The surface this binder covers on a putative NAD(P)H nitroreductase from Flavobacteriia is a patchwork of loops, helix faces and a short stretch of strand, with aromatic side chains set among lysines and arginines.

Target sequence: MQTLLQKIQQRRSIFPKDYTGDAVSSEHMDQILEAARWAPTHKKTQPWKYKVFQGNGLKQLGDFMTAQFVKDSGKAESFKSRKLAEKMQQSSAVVLIFLNRQIKESLPEWEEVAAVSMSVQNMWLTAHDLGYGCYWSSPKSFAKMQEFEAIDLESNDQFLGFLYIGTVDSQPEELPKRKSVEEFVQFIN

The starting minibinder, 91 residues long: GNAGSDDFYAFDGDEEYKELMKELVVEIKDLIKRVKEAKKLLKAAQGDKKAVAEYKEELENLIRAYVLNLNHYEFDGGDPDIIEALEEEYQ

Every structure and binding outcome here comes from a prediction model, and none from an experiment. Each step edits the template, meaning the best binder so far, and is compared with it.

## Step 1: Glu16 and Leu24

What happens on changing glutamate 16 to leucine and leucine 24 to glutamate?

Prediction: The variant comes out far behind, with no reliable placement on the target. In the template's first helix, Glu16 rests against the target's Phe15 and Leu24 against its Phe79. A charge beside Phe79 may be costly, but either edit could be responsible.

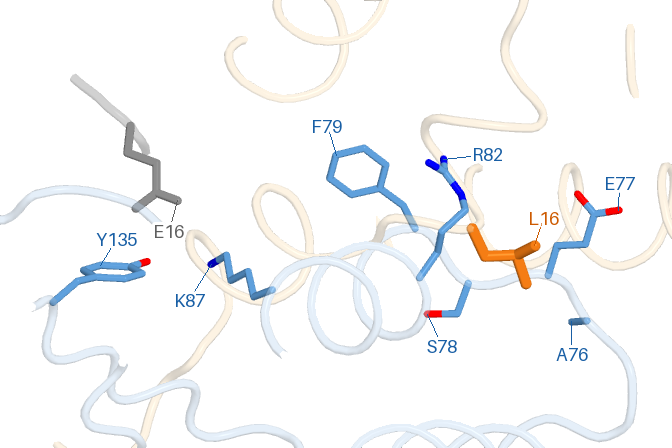
Glutamate 16 to leucine, with the old side chain gray, the new one orange, and target residues including Phe79, Arg82 and Tyr135 blue. Only one of the repeated predictions is pictured each time, with dashes for its possible hydrogen bonds; the text follows the consensus of the predictions, so the two can differ.

## Step 2: Leu68 and Asn69

How about leucine 68 to glutamine and asparagine 69 to arginine, in the second helix?

Prediction: The effect is strongly negative, and the binding position becomes uncertain. Leu68 lies against the target's Ser73 and Ser78, while Asn69 hydrogen-bonds to the target backbone at Glu77 and Phe79. Arginine may be too long to reproduce those bonds.

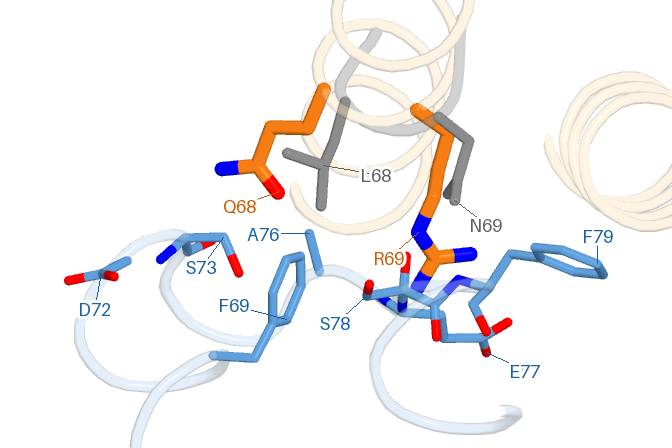
Leucine 68 to glutamine and asparagine 69 to arginine, with target Ser73, Glu77, Ser78 and Phe79.

## Step 3: Leu24 and Val25

What do leucine 24 to phenylalanine and valine 25 to proline do?

Prediction: This pair falls far behind, and the model cannot settle on a complex. Val25 has no consistent target contact, but proline tends to break helices and could displace position 24 from the target's Phe79. The bulkier phenylalanine might also fit poorly.

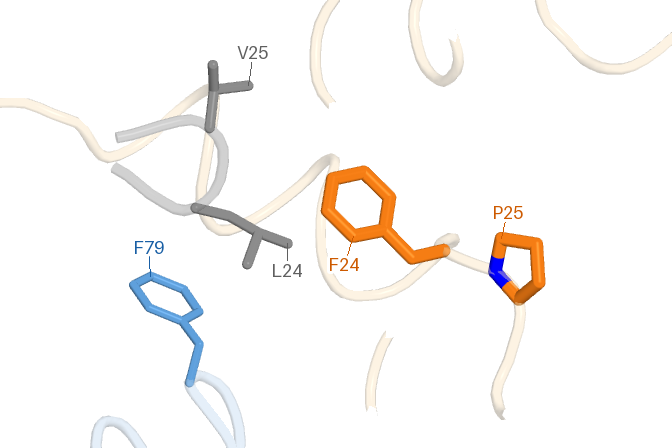
Leucine 24 to phenylalanine and valine 25 to proline, with target Phe79.

## Step 4: Ala10 and Ala65

What follows from alanine 10 to tyrosine and alanine 65 to lysine?

Prediction: The effect is large and negative, leaving no trustworthy arrangement. Ala10, in the binder's opening loop, sits against target Tyr135, and Ala65 against target Ala76 and Glu77. One or both spots probably lack room for a big side chain.

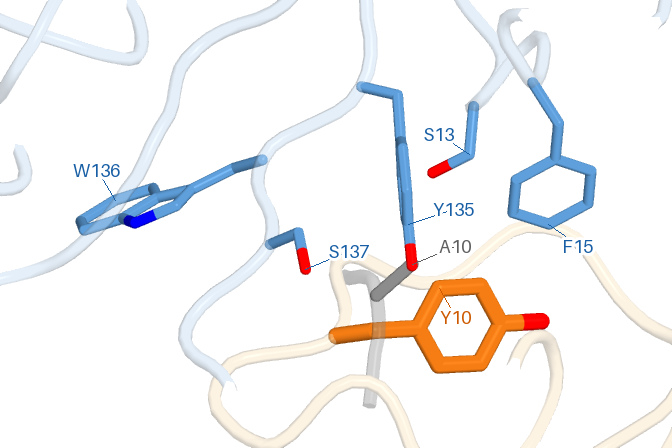
Alanine 10 to tyrosine, with target Phe15, Tyr135 and Trp136.

## Step 5: Glu27

How does glutamate 27 to phenylalanine fare?

Prediction: It comes out ahead and becomes the template. On the first helix, Glu27 touches the target's Phe79 and forms a salt bridge with its Arg82, but sits near its like-charged Glu77. Phe27 instead lies against target Ser78, Phe79 and Arg82, so relief from repulsion and broader packing seem to outweigh the lost bridge. The binder's loop also gains contacts with target Phe69, Lys87 and Pro139.

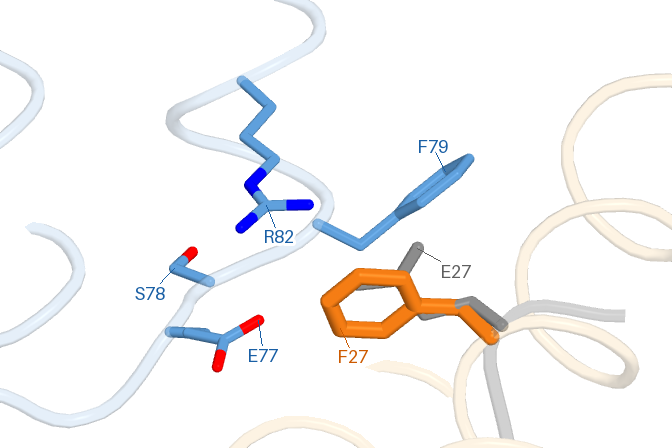
Glutamate 27 to phenylalanine, with target Glu77, Ser78, Phe79 and Arg82.

## Step 6: Asn69

What does asparagine 69 to tyrosine do alone?

Prediction: It lands far behind, without a dependable binding mode. The likely reason is that a large ring cannot replace the compact amide bonded to the target backbone at Glu77 and Phe79.

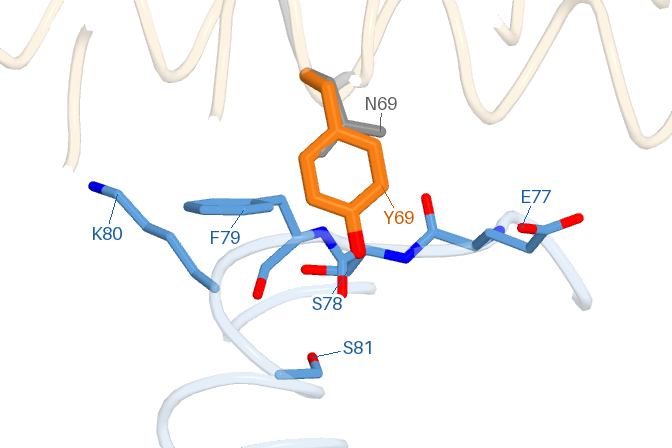
Asparagine 69 to tyrosine, with target Glu77 through Ser81.

## Step 7: Glu16 and Glu23

What about glutamate 16 to aspartate with glutamate 23 to arginine?

Prediction: The effect is sharply negative, and the binder's placement is unresolved. Glu16 reaches the target's Phe15 and Lys17, which a shorter aspartate may miss. Glu23 touches target Phe79 and pairs with target Lys83, where arginine could turn attraction into repulsion.

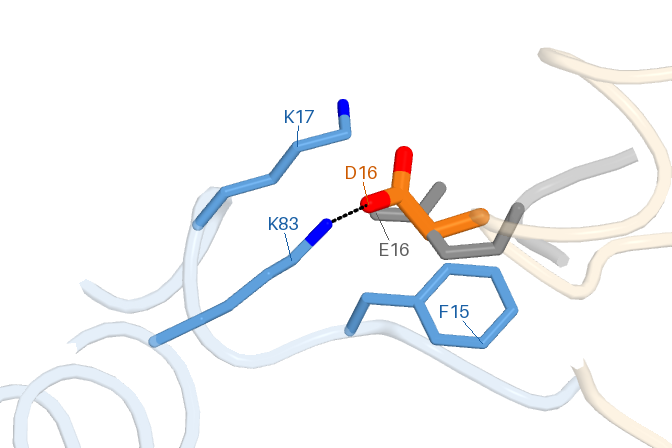
Glutamate 16 to aspartate, with target Phe15, Lys17 and Lys83.

## Step 8: Phe11 and Phe27

Where do phenylalanine 11 to methionine and phenylalanine 27 to serine leave the design?

Prediction: It comes out far behind, with no convincing complex. Phe11 nestles against the target's Trp124 and Trp136, while its backbone bonds to target Ser13 and Trp136. Removing that ring along with the one covering target Phe79 plausibly weakens two separate patches.

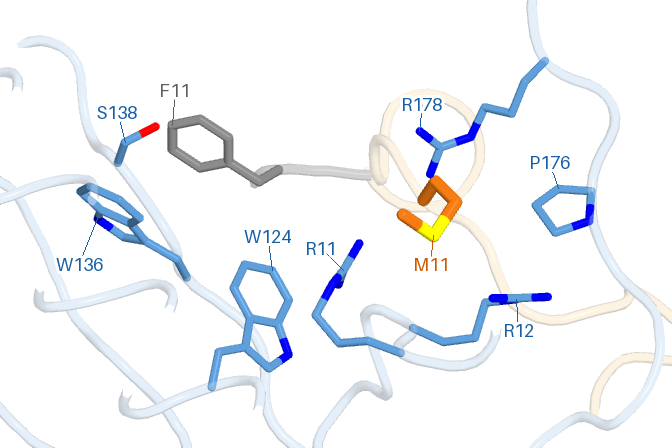
Phenylalanine 11 to methionine, with target Trp124 and Trp136.

## Step 9: Asn2 and Arg34

How do asparagine 2 to glutamine and arginine 34 to tryptophan compare with the template?

Prediction: Their effect is negative. Asn2 only grazes target Ser141, whereas Arg34 forms a salt bridge with target Glu77, probably the greater loss. Neither replacement holds a lasting contact, and the binder's loop loses links to target Phe69, Lys87 and Lys140.

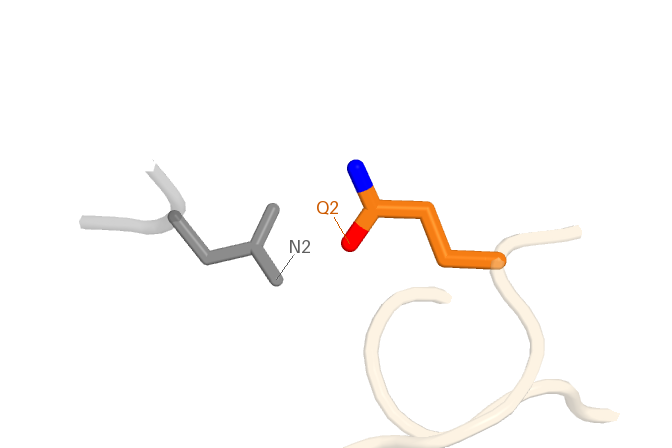
Asparagine 2 to glutamine, with no target residue near enough to show.

## Step 10: Asp12 and Phe75

What comes of aspartate 12 to glutamate and phenylalanine 75 to methionine?

Prediction: The pair comes out ahead, and both edits enter the template. In the binder's loop, Glu12 keeps aspartate's links to target Arg11 and Ser13, adding a salt bridge to target Arg178 and a hydrogen bond to the Ser13 backbone. On the second helix, Met75 gives up phenylalanine's contact with target Lys140. Glutamate's longer reach is a plausible explanation, though neither edit is tested alone.

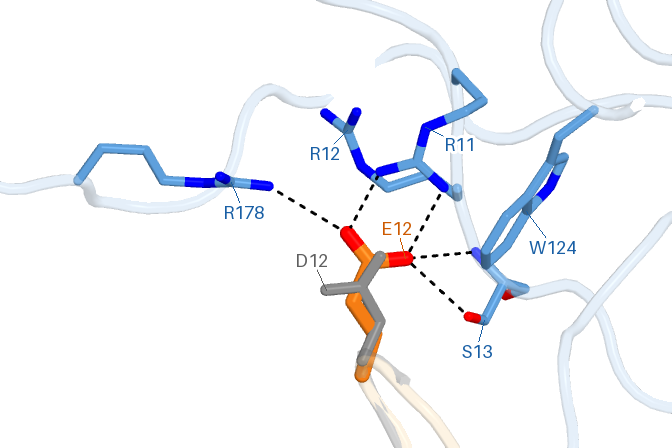
Aspartate 12 to glutamate, with target Arg11, Ser13 and Arg178.

## Step 11: Asn69

What is the effect of asparagine 69 to histidine?

Prediction: It is strongly negative, and the model cannot place the binder securely. Histidine can donate hydrogen bonds, yet fares like tyrosine. The target backbone at Glu77 and Phe79 appears to need asparagine's size and geometry.

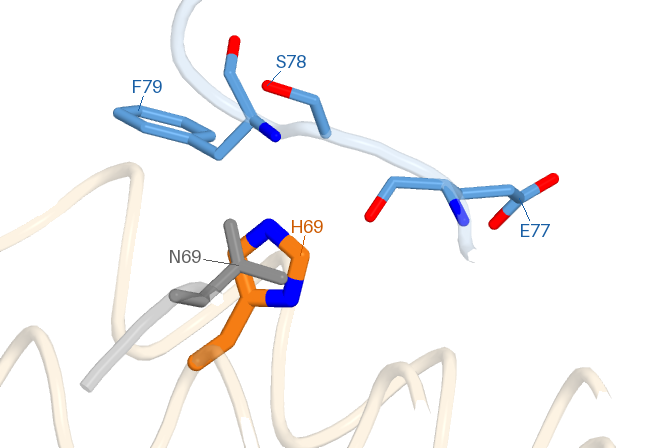
Asparagine 69 to histidine, with target Glu77, Ser78 and Phe79.

## Step 12: Ala10 and Glu57

How does the design respond to alanine 10 to aspartate and glutamate 57 to tyrosine?

Prediction: It comes out behind, and the binder shifts. Asp10 loses alanine's contact with target Tyr135, perhaps because a charge suits that aromatic surface poorly. The binder's Phe8 moves from target Phe79 and Lys80 to Trp136. Position 57 only brushes target Lys75 with either side chain.

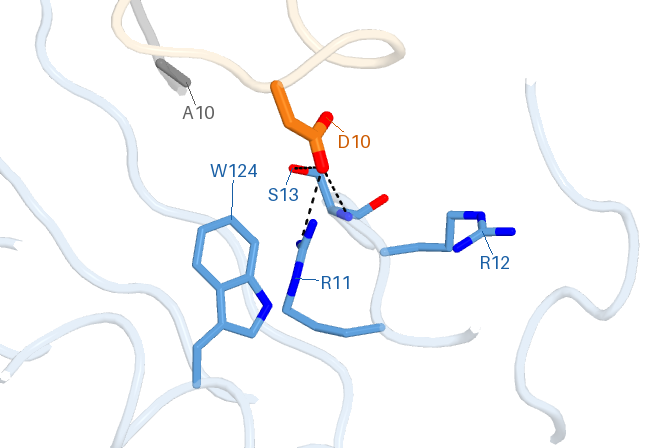
Alanine 10 to aspartate, with target Arg11, Arg12, Ser13 and Trp124.

## Step 13: Asp7 and Arg64

What happens with aspartate 7 to phenylalanine and arginine 64 to alanine?

Prediction: The effect is positive, and the template takes both edits. Position 7 trades a backbone hydrogen bond to target Lys87 for packing against target Lys80, whose hydrocarbon stem can suit a ring. Position 64 leaves target Ser73 and just skims target Ala76. Some packing elsewhere is lost, so the contacts do not fully explain the gain.

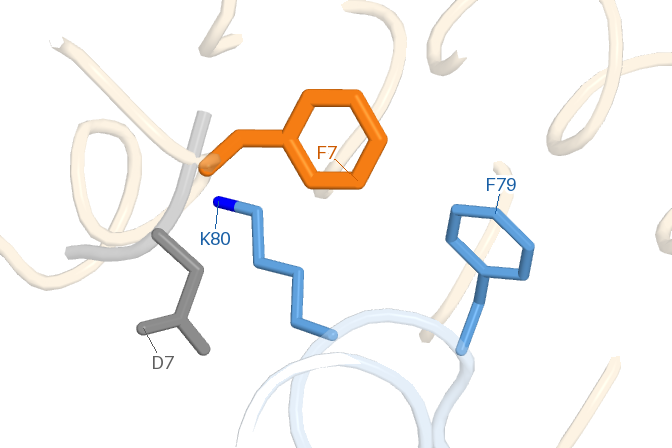
Aspartate 7 to phenylalanine, with target Phe79 and Lys80.

## Step 14: Phe11 and Leu24

What results from phenylalanine 11 to leucine and leucine 24 to phenylalanine?

Prediction: The swap comes out far behind. Phe24 still meets target Phe79, but Leu11 loses the target's Trp124 and Trp136, and the binder's Tyr9 loses its backbone bonds to target Ser137 and Ser138. This suggests that the ring at 11 anchors the loop, although Phe24 may share the blame.

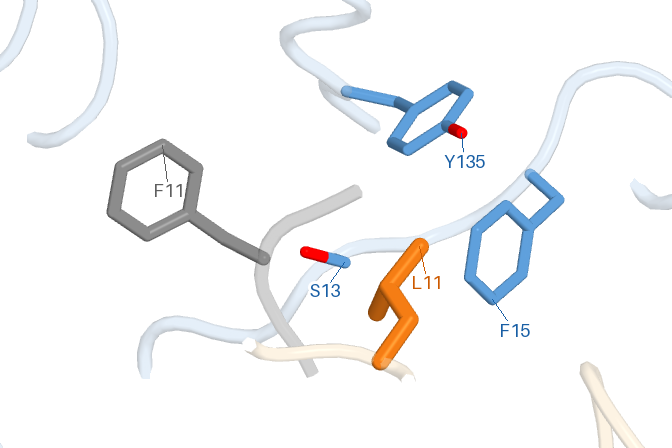
Phenylalanine 11 to leucine, with target Ser13, Phe15 and Tyr135.

## Step 15: Phe7 and Ala65

How do phenylalanine 7 to leucine and alanine 65 to serine fare?

Prediction: They come out about level, so the template stays. Leu7 keeps target Lys80 and also reaches target Phe69, Leu84, Pro139 and Phe142, while Ser65 adds a hydrogen bond to the target backbone at Glu77. Why these extra contacts bring no clear benefit is not evident.

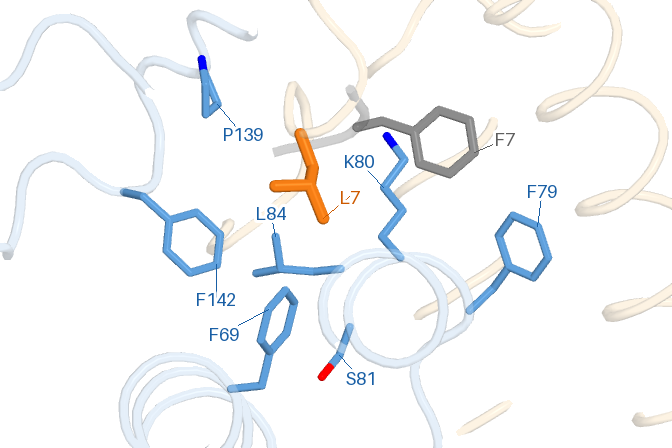
Phenylalanine 7 to leucine, with target Phe69, Lys80, Leu84, Pro139 and Phe142.

## The resulting design

The best design overall is the template from step 13, far ahead of the start in the prediction. It carries Phe7, Glu12, Phe27, Ala64 and Met75.

Its sequence: GNAGSDFFYAFEGDEEYKELMKELVVFIKDLIKRVKEAKKLLKAAQGDKKAVAEYKEELENLIAAYVLNLNHYEMDGGDPDIIEALEEEYQ

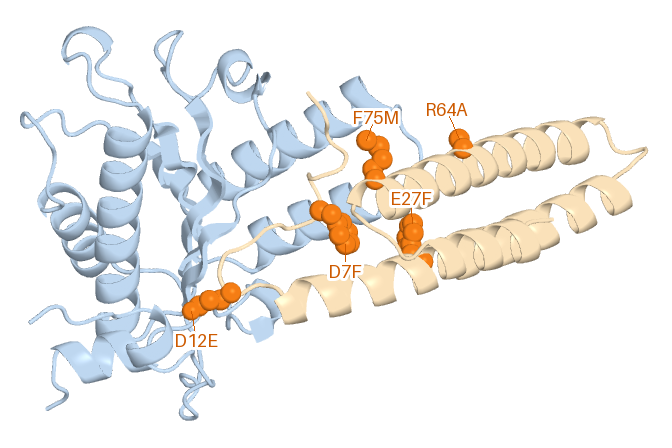
The whole complex, with the target pale blue, the binder pale orange, and side chains that differ from the start as orange spheres.

## What this target wants

In the binder's loop, the predictions favor a small residue at 10 against target Tyr135, an aromatic ring at 11 against target Trp124 and Trp136, and glutamate at 12 reaching target Arg11 and Arg178. Either phenylalanine or leucine appears to serve at 7.

On the helices, they favor hydrophobic Leu24 and Phe27 around the target's Phe79, a small side chain at 65, and Leu68 beside the backbone-bonding Asn69. Complementary charges complete the modelled interface: binder Glu16 and Glu19 with target Lys17, Glu23 with target Lys83, and Arg34 with target Glu77.

Single edits give the clearest advice, which is to prefer phenylalanine to glutamate at 27 and keep larger residues out of 69. Paired edits suggest, less firmly, avoiding bulk or charge at 10 and 65, proline within the first helix, and broken salt bridges at 23 and 34.